The target is a GntR family transcriptional regulator from Micrococcales, and the sequence used here may cover just one of its domains.

Target sequence: MITLDAADPTPPFEQIRRQLTDEIRSGRLAHGYRLPSVRQLAGDLGIAAGTVARAYAELEQQGLLESSRAGTRVGDIAPIAPEALVAARLYAAALKGLGVGLDDAIRAVRVEWTAAT

The starting design was a 93-residue minibinder: SRLRFFGADDGDFSAYKQFDGPDGRTYHVLLEYDGEDYDTTVYLDTPDGWEPLQAEPVPLPEDLRLLIEYSDDDDEFDDEFSDWALDLIRELL

A model of the two together, with the target as the first chain:
């Protein structure tokens, strides 16, 4: 589920936060899905508990997680619509076929989105 | 900010809260319960991440342990834990 990239300059807590956000917003992790404890995830990733706790705290602040002593679960957050994900997959495949990198793919969407009003 | 709990199926949990220290810096306090022991770690917030201030976690004082185990009121525990945590931060400075 979570993969840390030591070569990525993004701090580990932000890598965790981002990857979990993507899993939740894509609908792969549904509302009510149970996450591992801070201890368990930190042990699985070989990192400090504080790093995982920071990521979980930020996700809870954003409403992406709901937590109590009894459990940590994905919050009631609407995922990205499946039709939008299909469109994104087709777009990504097309641009990867053209050799276009992720940053340029995102920039192109921003440019075209702004123009389409 | 309020104390936030992150629990699991097996009864383990963490609790986390951010504090403003007397020195104007930000501190993060993580309480961990592993099914047997309660341990607390204080971190300094830095641009490079959270840096622990302790070589070893500090056990939760007995009165706070009894409070969290016997009380249904997480707000009461939050208040008492926070008073103790601020004292701990001051001691580590």
């Amino acid at each position: 589920m979570i993969t840390l990239d030591a070569a990525d300059p993004t701090p580990p807590f932000e890598q965790i936060r981002r990857q979990l956000t993507d899993e939740i917003r894509s609908g792969r992790l549904a509302h009510g899905y149970r996450l591992p404890s801070v201890r368990q995830l930190a042990g699985d990733l070989g990192i400090a508990a504080g790093t995982v706790a920071r990521a979980y705290a930020e996700l809870e602040q954003q409403g992406l997680l709901e937590s109590s002593r009894a459990g940590t679960r994905v919050g009631d957050i609407a995922p990205i619509a499946p039709e939008a994900l299909v469109a994104a997959r087709l777009y990504a495949a097309a641009l990867k076929g053209l050799g276009v990198g992720l940053d340029d793919a995102i920039r192109a969407v921003r440019v075209e989105w702004t123009a389409a009003t | 900010s309020r104390l936030r709990f992150f629990g699991a199926d097996d009864g383990d949990f963490s609790a986390y809260k951010q504090f403003d220290g007397p020195d104007g810096r930000t501190y993060h306090v993580l309480l961990e319960y592993d099914g047997e022991d309660y341990d607390t770690t204080v971190y300094l917030d830095t641009p490079d991440g959270w840096e622990p201030l302790q070589a070893e976690p500090v056990p939760l004082p007995e009165d706070l342990r009894l409070l969290i185990e016997y009380s249904d009121d997480d707000d009461e525990f939050d208040d008492e834990f926070s008073d103790w945590a601020l004292d701990l931060i001051r001691e580590l400075l």

The site spanned a helical surface of the target, including V38, A53, R54, Y56, A57 and E60, and the neighbouring strands and loop from S67 to T72. The binder's first strand paired with that segment through backbone hydrogen bonds, while other strands lay across the helices. All structures here were modelled, and every effect on binding is a computed judgement of the predicted interface, with nothing measured.

## Mutant 1: F13L

Replacing F13 with leucine was predicted to be tolerated, with no real gain, so the starting design stayed. On the binder's second strand, phenylalanine had only grazed the target's R69, whereas leucine packed against it. Elsewhere, binder G7 lost its hydrogen bonds to target T72 and binder D34 left target R39, which may have offset the closer fit.

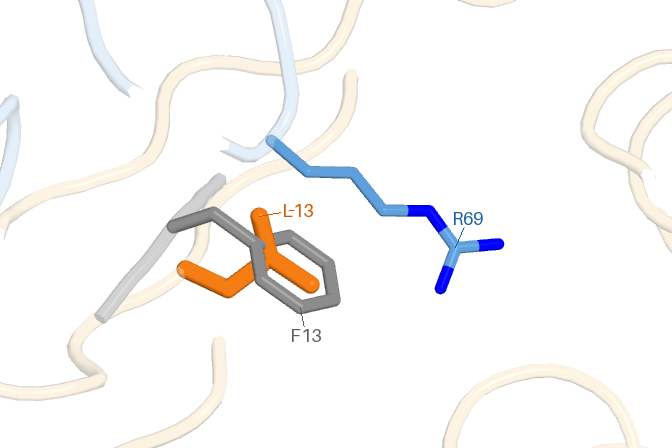
F13L beside target R69, with the old side chain in gray, the new one in orange and target residues in blue. Here and below, any dashes link polar atoms that lie close in one sampled model; the text follows the consensus of the predictions, so the two can differ.

## Mutant 2: E32N

Predicted affinity was lower with E32N. The glutamate, on the binder's third strand, lay at the fringe of target R39 and A49, and the asparagine kept only the faint contact with A49. A shorter, neutral side chain probably gave up some attraction to the arginine, which can act even without close contact.

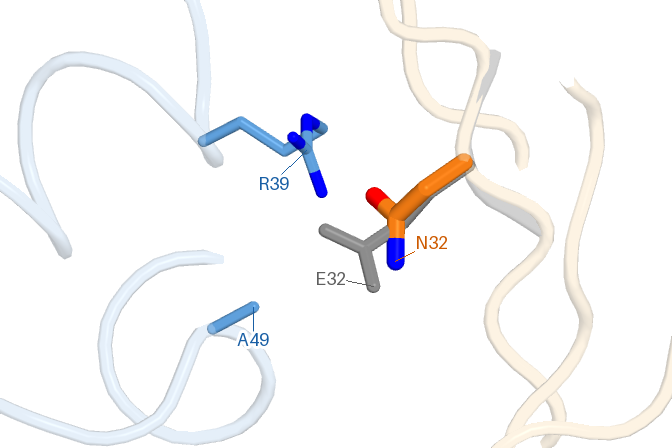
E32N with target R39 and A49.

## Mutant 3: R4Y

R4Y ranked about level with the starting design and was not kept. In the binder's first strand, arginine had hydrogen-bonded to the backbone of target A57 and rested against E60. Tyrosine lay against both and hydrogen-bonded to target Q61. Binder F6 and Y16 also reached target A53, while G7 lost its bonds to target T72 and A8 left target S37. The exchanges seem to have balanced out.

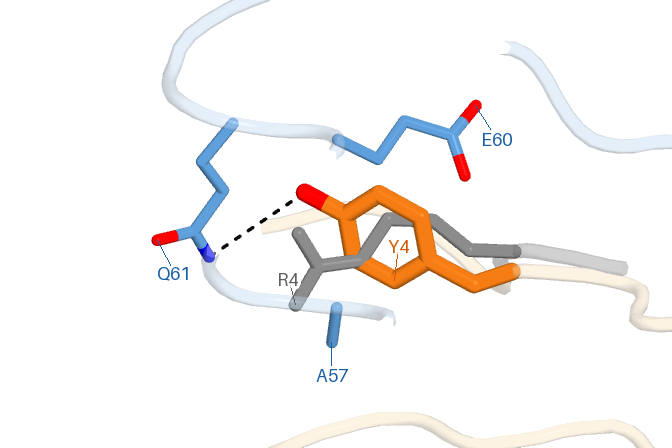
R4Y with target A57, E60 and Q61.

## Mutant 4: D9E

Lengthening D9 to glutamate left predicted affinity essentially unchanged, and the aspartate stayed. Either acid at this binder loop position packed against target R34 and formed a salt bridge with it. The loop and the flexible arginine could apparently absorb an extra methylene group.

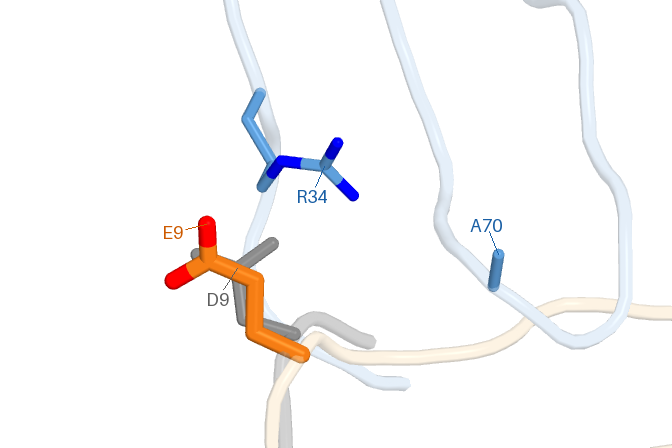
D9E with target R34 and A70.

## Mutant 5: F13D

F13D was expected to be a far weaker binder. The light touch of phenylalanine on target R69 gave way to a complex that could not be modelled with confidence. An acid beside an arginine looks attractive, but since leucine was tolerated, this position probably needs a nonpolar side chain, perhaps partly to support the binder's own sheet.

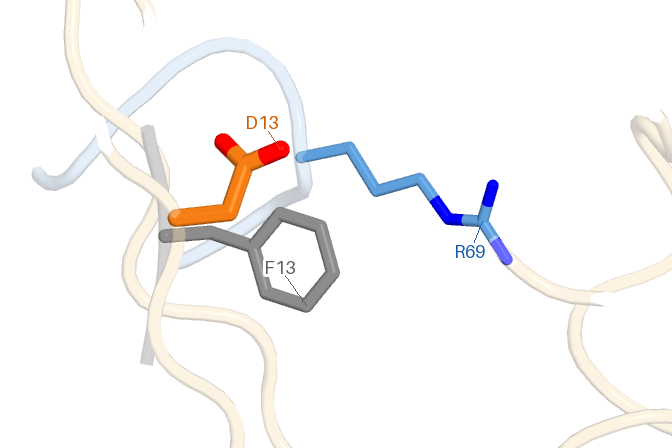
F13D beside target R69.

## Mutant 6: F6T

Threonine in place of F6 was predicted to be severely damaging. From the binder's first strand, the phenylalanine ring had nestled among target V38, Y56, A57, E60 and S67, and the mutant had no reliable binding pose. Threonine suits strands, but is likely too small and polar to fill this largely hydrophobic pocket.

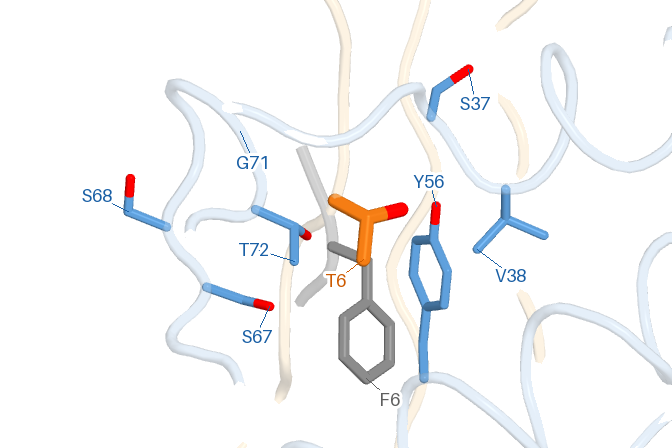
F6T with target residues including V38, Y56 and S67.

## Mutant 7: F6L

F6L ranked worse than the starting design. Leucine kept target V38 and Y56 and picked up A53, but lost A57, E60 and S67. Binder T46 gained a backbone hydrogen bond to target R54, while binder R4, G7 and I68 each lost an interaction. A branched hydrophobic side chain appears to fill only part of the space that the flat ring occupied.

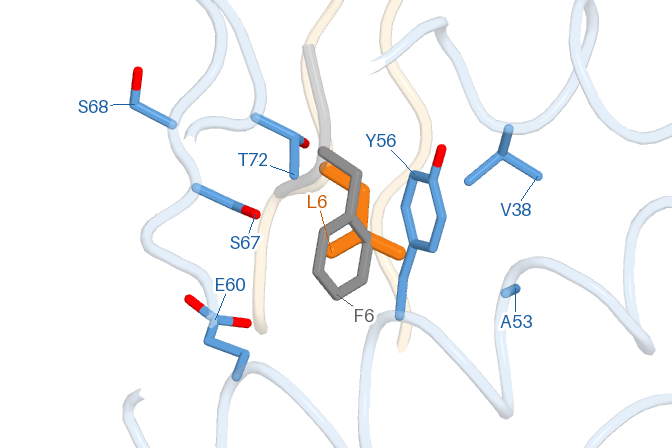
F6L with target residues including V38, A53, Y56 and E60.

## Mutant 8: G7S

Adding a side chain with G7S lowered predicted affinity. Glycine, in the binder's first strand, had paired backbone to backbone with target S68 and T72. Serine kept a backbone hydrogen bond to T72 and used its hydroxyl to reach the backbones of S68 and R69, but the direct pairing was gone. Glycine may be what lets the main chains approach so closely.

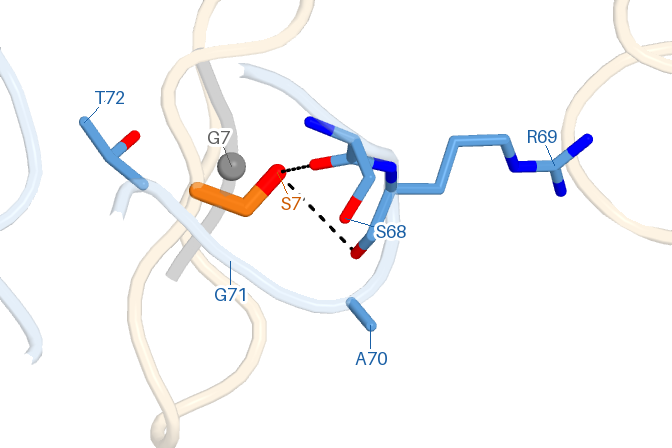
G7S with the target segment from S68 to T72.

## Mutant 9: R4E

Reversing the charge with R4E made predicted affinity much lower. Arginine's contacts with target A57 and E60 were not replaced by any trustworthy arrangement. Neutral tyrosine had been accepted here, so the likely problem was a negative charge facing E60, more than the loss of a positive one.

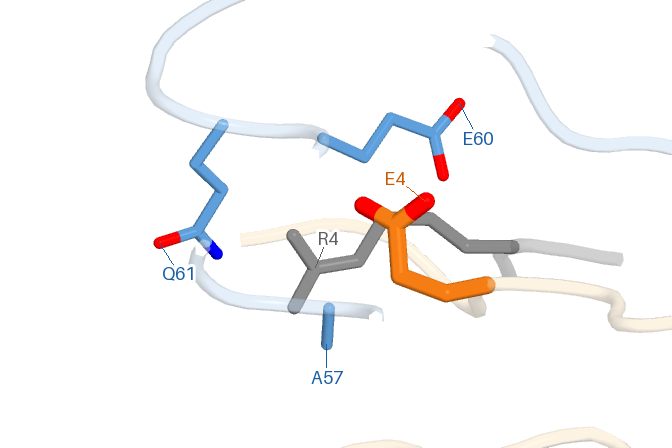
R4E with target A57, E60 and Q61.

## Mutant 10: F6M

F6M ranked far worse, and the model could not settle on a convincing complex. Methionine is large and hydrophobic, yet its flexible chain did not substitute for the ring between target V38, Y56 and A57. Together with threonine and leucine, it suggests that the pocket favors a rigid aromatic shape.

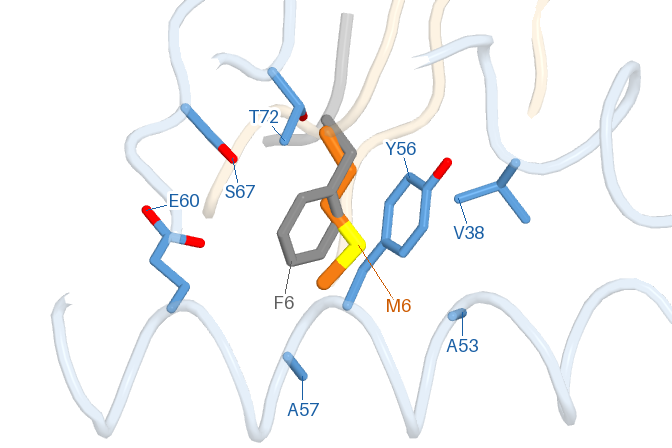
F6M with target residues including V38, Y56, A57 and E60.

## Mutant 11: A8M

The A8M replacement was predicted to be very damaging. Alanine, on the binder's first strand, had sat against target S37, and with methionine the pose became uncertain. A long side chain may simply have had no room so near the paired backbones.

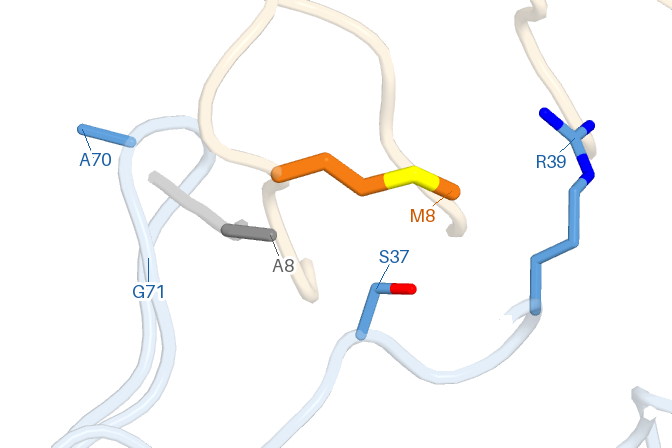
A8M with target S37, R39, A70 and G71.

## Mutant 12: F5A

Trimming F5 to alanine was expected to give a much weaker binder, with no dependable pose. This first-strand residue had paired with the backbone of target S68 while packing against S68 and R69. Alanine can make the same backbone bonds in principle, so the ring's packing, and perhaps its greater preference for strands, probably held the pairing in place.

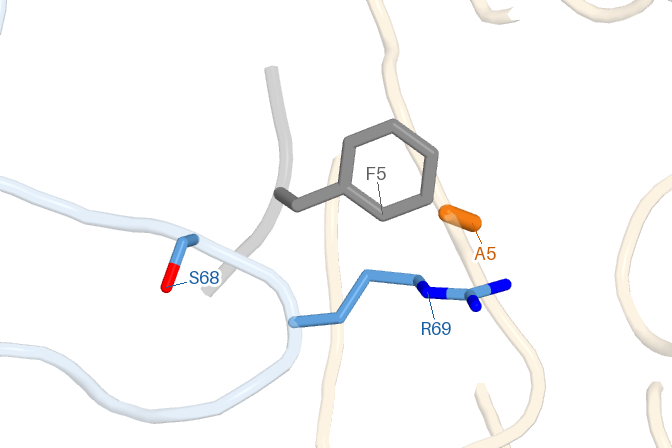
F5A laid onto the earlier design's pose, with target S68 and R69.

## Mutant 13: L30F

Predicted affinity fell sharply with L30F. Leucine on the binder's third strand had rested on target A49 and A53, whereas the mutant could not be placed confidently. These alanines let the helix come close to the binder's sheet, and a bulkier ring may have pushed the surfaces apart.

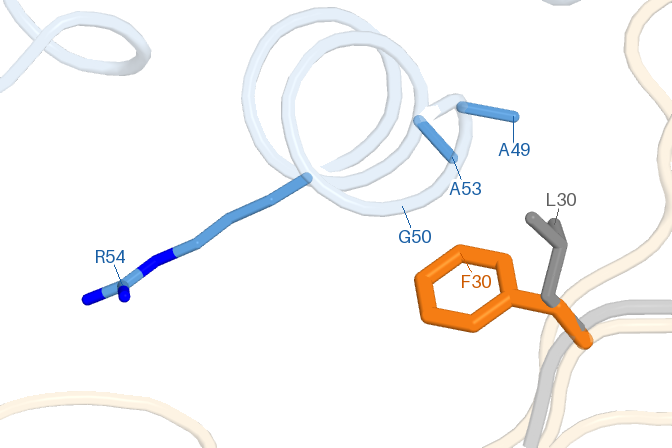
L30F with target A49, G50, A53 and R54.

## Mutant 14: G49Q

G49Q was predicted to be advantageous and became the best design so far. The glycine, in a binder loop, had scarcely reached target R54, while glutamine hydrogen-bonded to the backbone of target G46. Binder Y16 gained packing against target A53 and R54, and binder H28 also met R54.

In exchange, binder R4 lost its bond to target A57, G7 its backbone pairing with target T72, and L30 its contact with target A53. The benefit could have come from the new polar anchor, the closer fit around R54, or both.

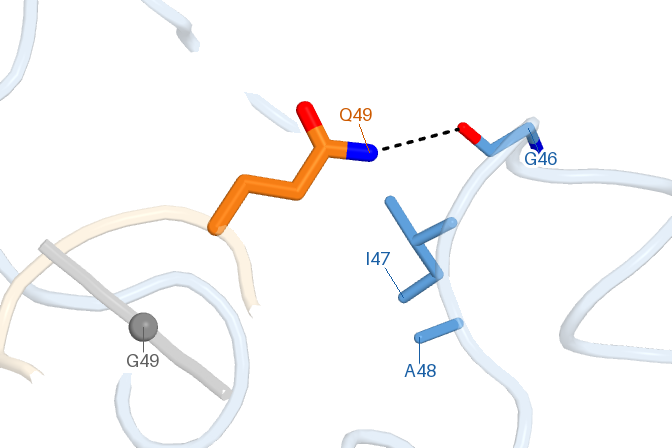
G49Q with target G46, I47 and A48, showing the old binder laid onto the new pose.

## Mutant 15: D45E

Added to G49Q, D45E raised predicted affinity and was carried forward as the best design so far. Both acids at this binder loop position formed a salt bridge with target R54, so the contacts alone do not explain the gain. Glutamate's longer reach may have allowed a more relaxed geometry.

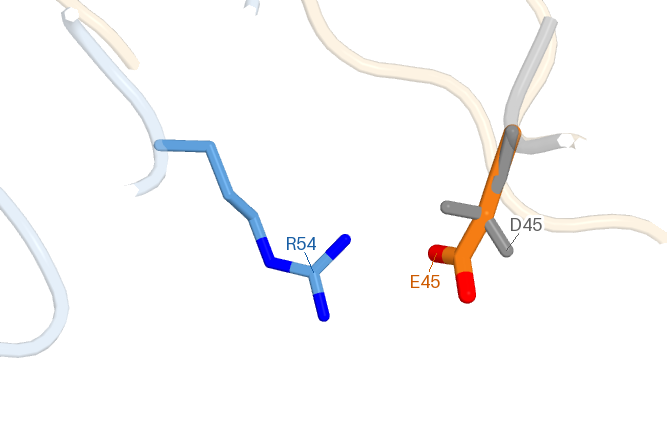
D45E with target R54.

## Mutant 16: D74E

D74E ranked about the same as the G49Q+D45E design, which remained the best design so far. Aspartate on the binder's second helix had formed a salt bridge with target R69, but glutamate only brushed it. That bridge seems to have contributed little, possibly because binder F5 and I68 also engaged the arginine.

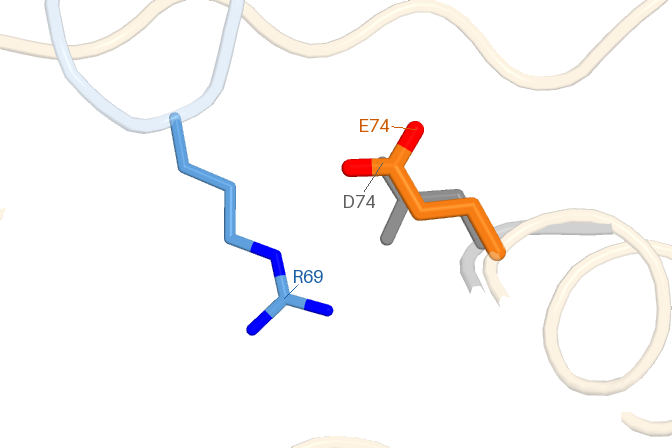
D74E with target R69.

## Mutant 17: Y16F

Removing a hydroxyl with Y16F was predicted to be strongly damaging relative to G49Q+D45E. Tyrosine on the binder's second strand had packed against target A53, R54 and A57, and phenylalanine kept only A57. Binder H28 and E45 also lost target R54, and Y43 lost target A48. New contacts from binder R4, F6 and A8 did not compensate. No hydrogen bond from the hydroxyl to the target was evident, so it may have helped indirectly by positioning the residues around R54.

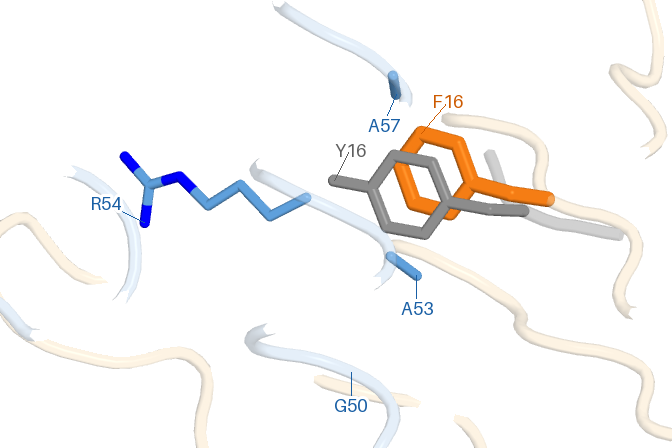
Y16F with target G50, A53, R54 and A57.

## What this target wants

The best design overall was G49Q+D45E, which ranked far better than the start and had a confidently predicted interface.

Final sequence: SRLRFFGADDGDFSAYKQFDGPDGRTYHVLLEYDGEDYDTTVYLETPDQWEPLQAEPVPLPEDLRLLIEYSDDDDEFDDEFSDWALDLIRELL

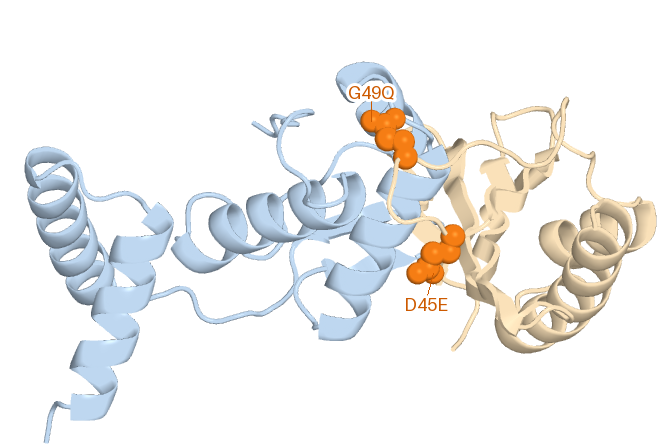
The final complex, with the target in pale blue, the binder in pale orange and the side chains that differ from the start as orange spheres.

The predictions favor a binder strand paired with the target around S68 and T72. It needs a substantial side chain such as F5 against target S68 and R69, an aromatic F6 in the pocket beside target V38, Y56 and A57, and small residues at G7 and A8. Leucine or phenylalanine suits binder position 13, and arginine or tyrosine suits position 4.

Over the target's helices, the predictions favor tyrosine at binder position 16, leucine at 30 and glutamate at 45, with Y16 and E45 both engaging target R54. Glutamine was preferred to glycine at binder position 49, and in the final model it packed against target I47. An acid also suits position 32, which formed a salt bridge with target R39 in that model, while either acid served at positions 9 and 74.

The changes to avoid, on these predictions, are acids at binder positions 4 and 13, extra bulk at 7, 8 or 30, loss of the rings at 5 and 6, loss of the charge at 32, and removal of the Y16 hydroxyl.